# A minibinder against a *Psychrobacter frigidicola* phosphatase

A lone tryptophan marks this site on the serine/threonine protein phosphatase of *Psychrobacter frigidicola*, sitting just ahead of a loop rich in arginine and lysine. All structures here were computed, so every effect on binding is a prediction rather than a measurement.

Target: MTKDTKLATETATQFTAEQVDVEQIDSDNGIDLAAILKPYHRPDDNNIVSGALDEGKVAALALAGVEVVINLQPDSELDFDEATAVKQAGMQYEQLPIAGADDLKQINMLAFDSLLRQYHGKKIAMHCKSGSRVGAAMALRAGWLRGRKMETAMERGHRYGLTEMFEQEVHNRLLVPR

Starting binder, 72 residues: NNIIYTEKEARNYLEHYQQTIEILAAEGVDVTELTEAYERVREAFENGSLGKELDRHIDRFGDVLEEILDSQ

The binder's helix 3 initially laid D55, D59, D63, E66 and D70 along the target's basic R146–K149 loop. From helix 1, N12 rested on the target's P177 and Y13 on its K149. Each round mutated the parent, the best design up to that point.

## Round 1: E66D+D70I

Following E66D+D70I, the binder was predicted to bind far more weakly. On helix 3, E66 had formed salt bridges with the target's R146, R148 and R156, while D70 paired with R146 and lay against H120. Shortening one acid and removing the other plausibly undid this network, but no reliable pose emerged.

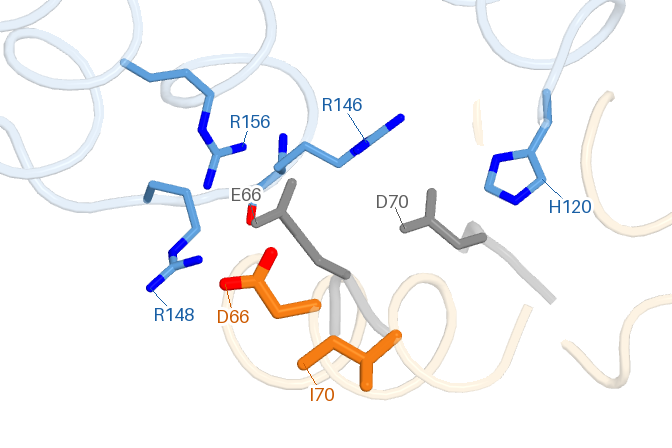
E66D+D70I near the target's H120, R146, R148 and R156, with old side chains gray, new ones orange and target residues blue. In every panel, a dashed line is a polar contact in that particular model; the discussion ignores those that don't recur across predictions.

## Round 2: Y5F

With Y5F, the binder ended up with about the same predicted affinity. The loop tyrosine had only grazed the target's K149, and phenylalanine made no lasting contact, suggesting that the hydroxyl contributed little. The parent was kept.

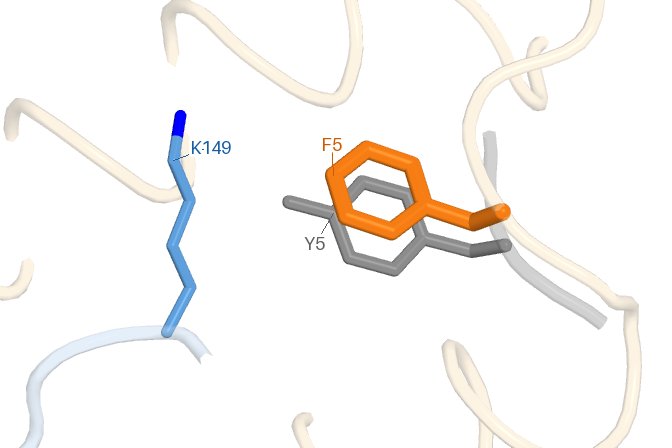
Y5F beside the target's K149.

## Round 3: H16K

The H16K mutation increased predicted affinity and gave a new parent. On helix 1, histidine had merely brushed the target's W144 and R178. Lysine hydrogen-bonded to the backbone of G143 and W144, probably because its long, flexible chain could bring a donor to their carbonyls.

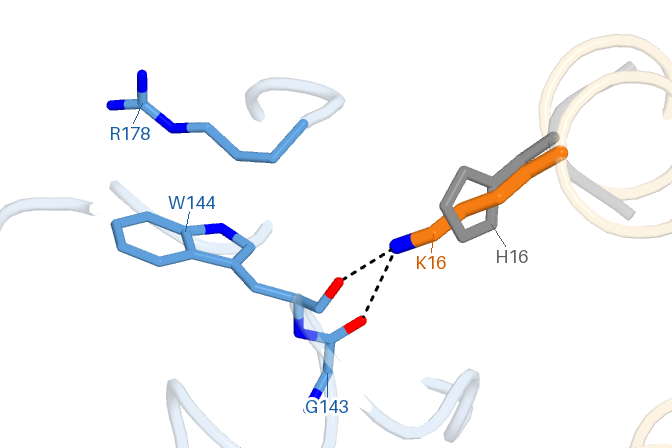
H16K with the target's G143, W144 and R178.

## Round 4: G62R+E66D

G62R+E66D was likely a much poorer binder than the parent, and its placement was uncertain. G62, on helix 3, had lain beside the target's G147 and R148, where arginine would add bulk and repulsive charge. E66D again shortened the acid serving the target's arginines. Either could have been responsible.

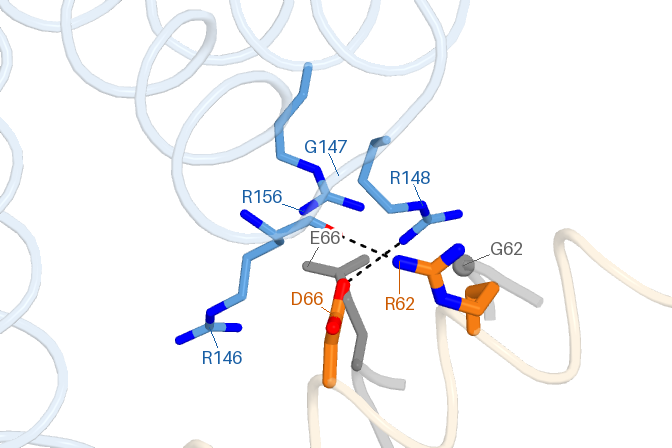
G62R+E66D with the target's R146, G147, R148 and R156.

## Round 5: Y5Q+E66W

The computed verdict on Y5Q+E66W was strongly detrimental. No dependable complex was obtained. Y5 had scarcely met the target, so suspicion fell on E66W, whose bulky, neutral ring could not replace the salt bridges to R146, R148 and R156. Its effect was not isolated, however.

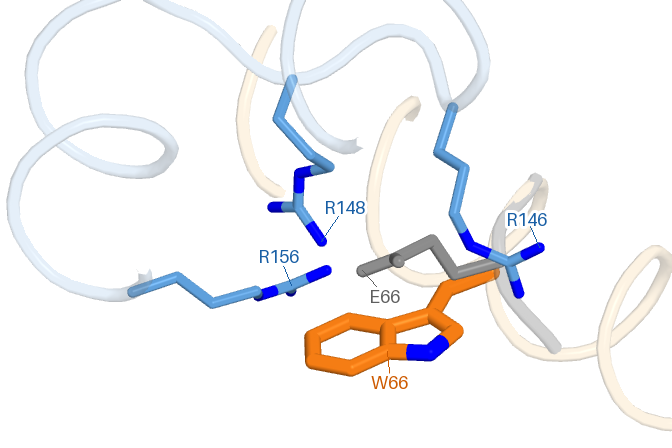
E66W, laid onto the parent's pose, with the target's R146, R148 and R156.

## Round 6: Y17F

Judged against the parent, Y17F had a far looser predicted hold. The helix 1 tyrosine had lightly touched the target's G147. Phenylalanine lost that contact, and the binder's K16 lost its bond to the W144 backbone. The hydroxyl may have helped position the helix, although so faint a contact hardly explained the penalty.

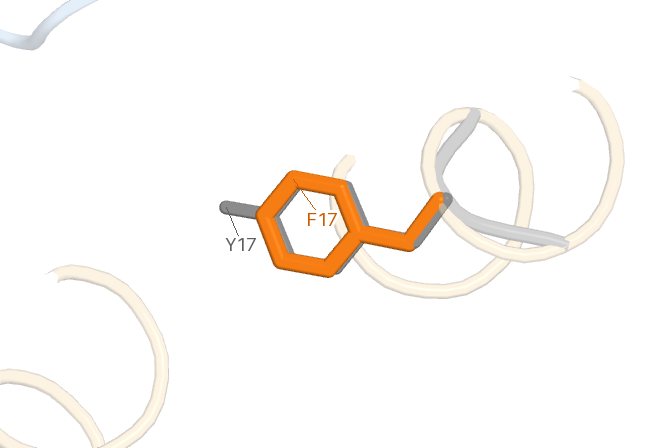
Y17F, with the parent laid onto the new pose and no target residue close enough to draw.

## Round 7: Y17R

After Y17R, modelled binding was far weaker, with no trustworthy pose. Arginine could donate hydrogen bonds near the target's G147, but lacked the ring and brought positive charge toward a basic loop. Taken with Y17F, this suggested that the position needed both ring and hydroxyl.

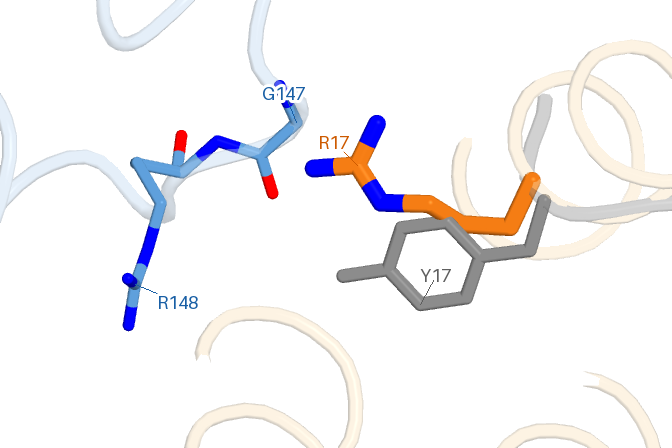
Y17R, laid onto the parent's pose, with the target's G147 and R148.

## Round 8: L69V

As for L69V, the binder was expected to bind much worse. Valine still rested against the target's R146 from helix 3, but E66 lost its salt bridge to R146, D70 left H120, and K16 lost its bond to W144. The longer leucine may have braced the arginine for its acidic partners.

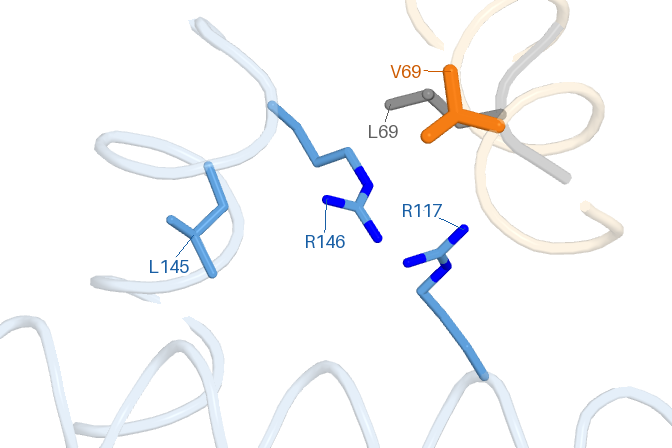
L69V with the target's R117, L145 and R146.

## Round 9: D63E+D70L

The D63E+D70L mutations sharply decreased predicted affinity and left the pose unresolved. On helix 3, D63 had paired with the target's R148, and D70 with R146. Glutamate kept the charge but changed its reach, while leucine removed it. As in round 1, a hydrophobic residue at 70 accompanied a large loss without being tested alone.

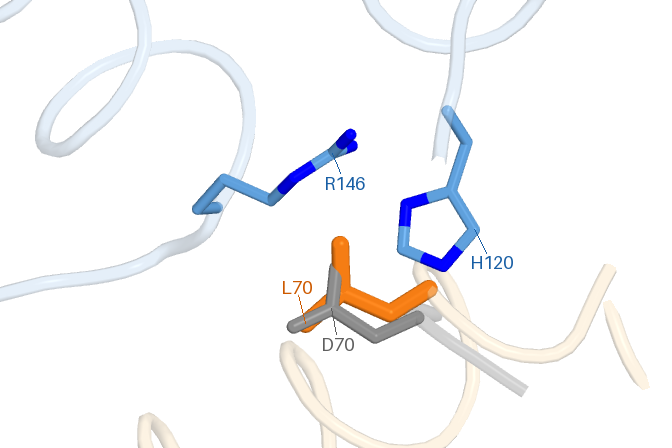
D70L with the target's H120 and R146.

## Round 10: D55S

D55S was likely a poorer binder than the parent. The helix 3 aspartate had packed and formed a salt bridge with the target's K149, despite lying near the acidic E151. Serine offered only a hydrogen bond to K149, and the binder's D59 lost its salt bridge to R148. The attraction apparently outweighed the nearby repulsion.

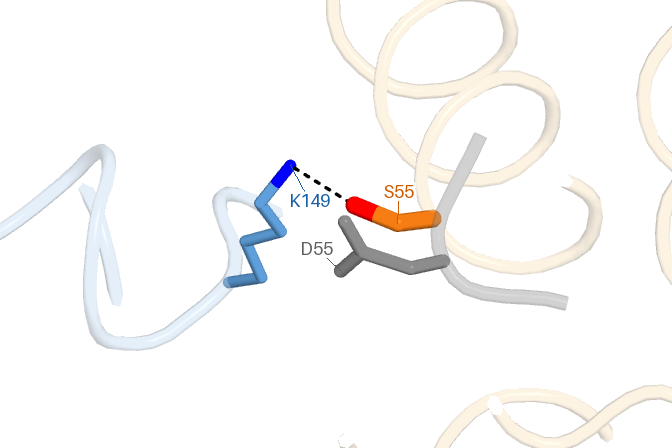
D55S beside the target's K149.

## Round 11: Q19R+I23E

The modelled effect of Q19R+I23E was beneficial, and both were carried forward. Neither helix 1 position had made stable contact before. Afterward, R19 only skimmed the target's R178 and E23 still had no partner, so the contacts left the gain unexplained.

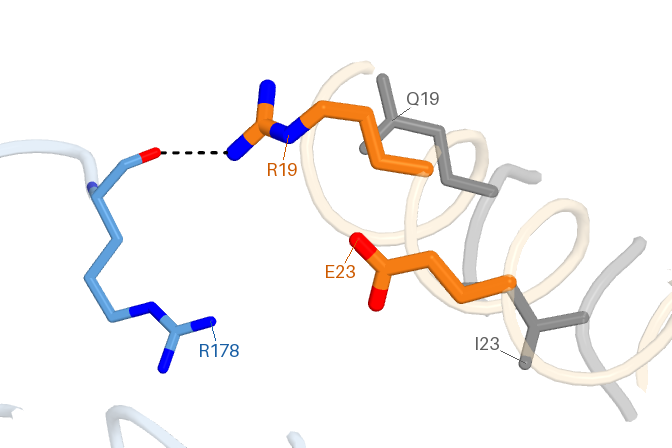
Q19R+I23E near the target's R178.

## Round 12: T20N+L65Q

Relative to the parent, T20N+L65Q had a firmer predicted hold, and it became the new parent. On helix 1, T20 had made no steady contact, whereas asparagine hydrogen-bonded to the target's R178 and W144 backbone. On helix 3, glutamine kept leucine's packing against R146 and added bonds to the L145 and G147 backbone. Both amides thus supplied polar bonds where there had been none.

Elsewhere, the binder's N12 bonded to the L175 backbone and E15 met P177. K16 traded the W144 backbone for that of R148, and D55 stopped packing on K149.

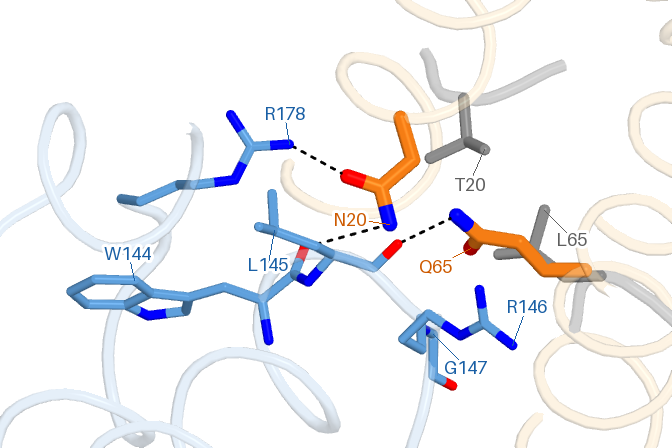
T20N+L65Q with the target's W144, L145, R146, G147 and R178.

## Round 13: D59E

Following D59E, predicted binding was far weaker. This helix 3 position kept its backbone hydrogen bond with the target's R148 and its salt bridge to K149, and gained a salt bridge to R148. However, it stopped packing on K149, and the binder's K16 lost contacts with W144 and R148. The longer acid may have disturbed the surrounding fit.

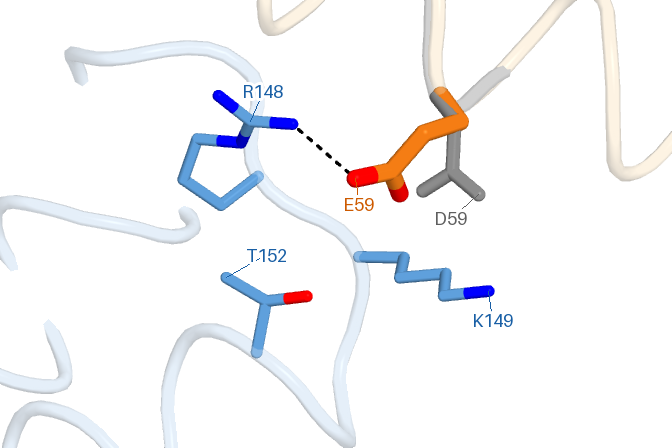
D59E with the target's R148, K149 and T152.

## Round 14: E27Q+D55L

With E27Q+D55L, the binder ended up much worse in the predictions, and could not be placed reliably. E27 on helix 1 had paired with the target's R117, and D55 with K149. Neutral replacements could sustain neither salt bridge, a likely cause consistent with D55S, though their shares could not be separated.

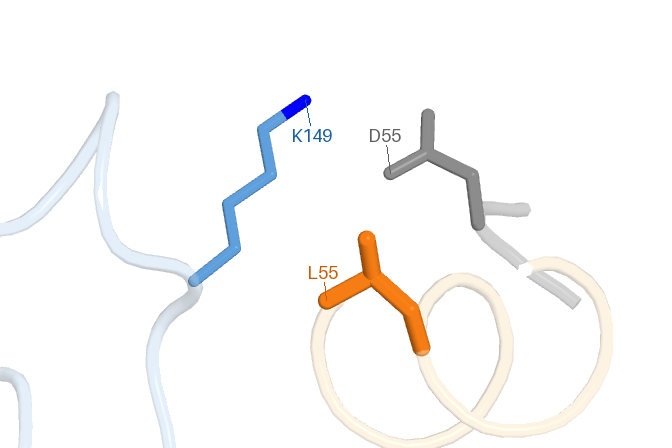
D55L beside the target's K149.

## Round 15: I3P

The I3P mutation did not appreciably alter predicted affinity, and the parent stayed. Neither residue at this loop position engaged the target. The binder's K16 lost its contacts with G143, W144 and R148, suggesting that these were dispensable by this stage.

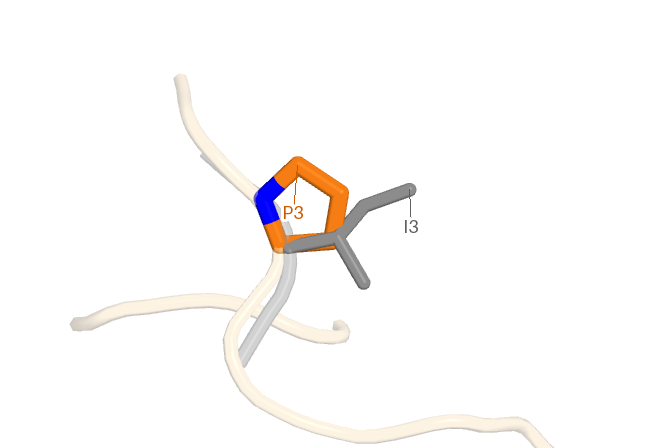
I3P, with no target residue close enough to draw.

## Round 16: K16G+D59E

K16G+D59E was likely a poorer binder than the parent. Glycine gave up lysine's contacts with the target's G143, W144 and R148. E59 again bridged R148 and K149, this time retaining the packing, but Y17 lost a bond to the G147 backbone and E66 its salt bridge to R146. Since D59E alone had fared worse, the decline could not be pinned on K16G.

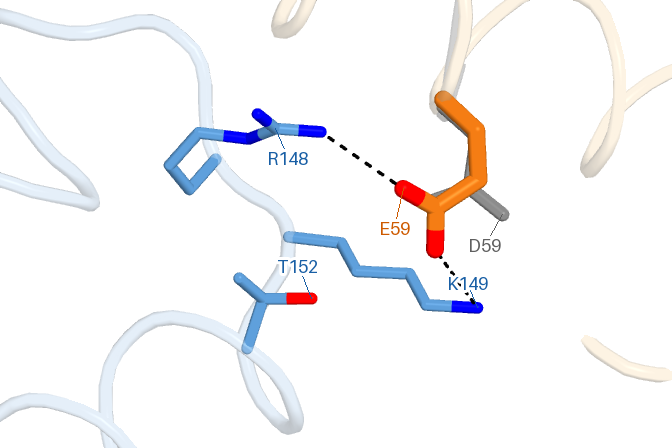
D59E with the target's R148, K149 and T152.

## Round 17: R19Q+V29L

The computed verdict on R19Q+V29L was favorable, and both were retained. R19 had pressed against the target's like-charged R178, whereas glutamine only brushed it, plausibly easing repulsion. In a binder loop, L29 just reached R117, which valine had not. I58 gained packing on K149, while K16 lost its contacts with G143, W144 and R148. Neither mutation could be credited alone.

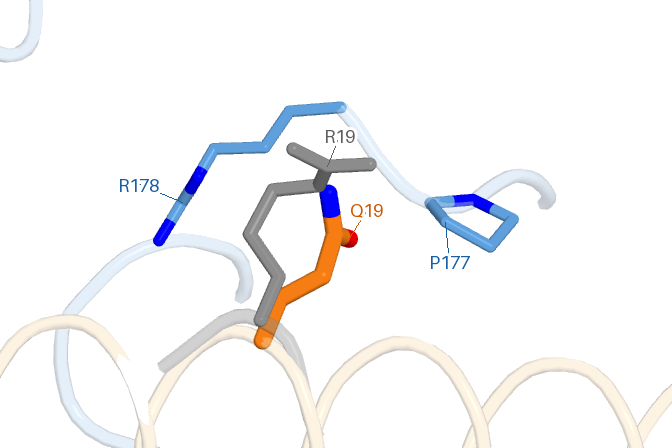
R19Q with the target's P177 and R178.

## Round 18: N20T

Compared with the parent, N20T had a far looser predicted hold. Threonine lost asparagine's hydrogen bond to the target's R178, and the pose shifted. The binder's N12 left L175 and P177, Y13 left K149, and D55 approached the like-charged E151. This lone reversal suggested that the amide anchored helix 1.

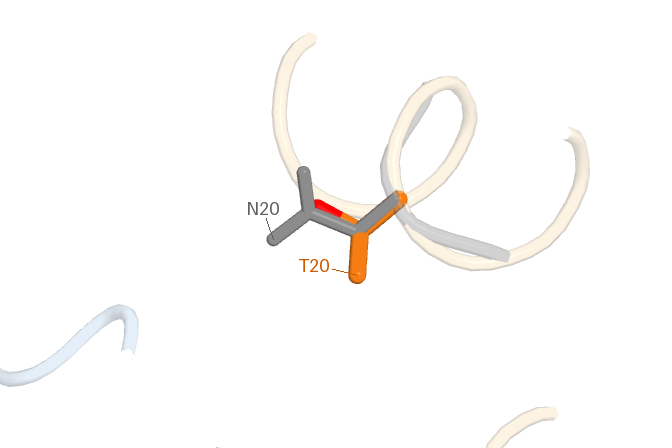
N20T, with the parent laid onto the new pose and no target residue close enough to draw.

## The resulting design

The best design came from round 17 and carried H16K+T20N+I23E+V29L+L65Q. It was predicted to bind far better than the start, with a confidently modelled interface.

Final binder: NNIIYTEKEARNYLEKYQQNIEELAAEGLDVTELTEAYERVREAFENGSLGKELDRHIDRFGDVQEEILDSQ

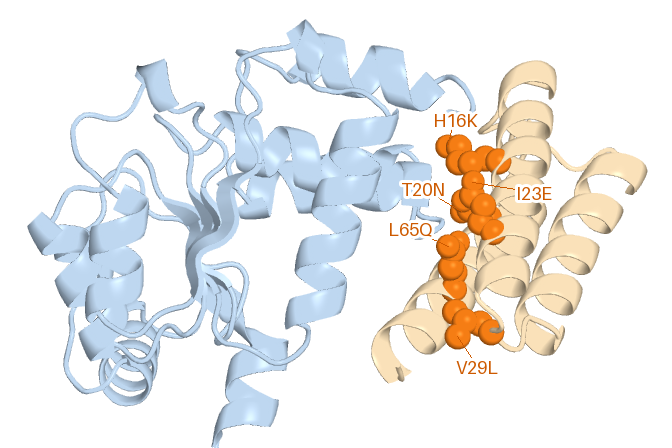
The final complex, with the target pale blue, the binder pale orange and side chains that differ from the start as orange spheres.

## What the target wants

The predictions favored acids along the binder's helix 3: D55 and D59 for the target's K149, D63 for R148, E66 for R146, R148 and R156, and D70 for R146. Length mattered at 59, where aspartate outperformed glutamate, while evidence for 63, 66 and 70 came only from paired mutations. Leucine at 69 and glutamine at 65 packed against R146, the latter also bonding to nearby backbone.

On helix 1, the models favored tyrosine at 17, bonded to the target's G147 backbone, and asparagine at 20, bonded to R178. E23 and E27 paired with R178 and R117, while N12, Y13 and E15 lined P177 and K149. Lysine helped at 16 early on, but its contacts did not persist.

The predictions disfavored neutralizing or resizing the interface acids, shortening L69, and replacing Y17 or N20. Added positive charge facing the target's arginines also looked risky, though less conclusively.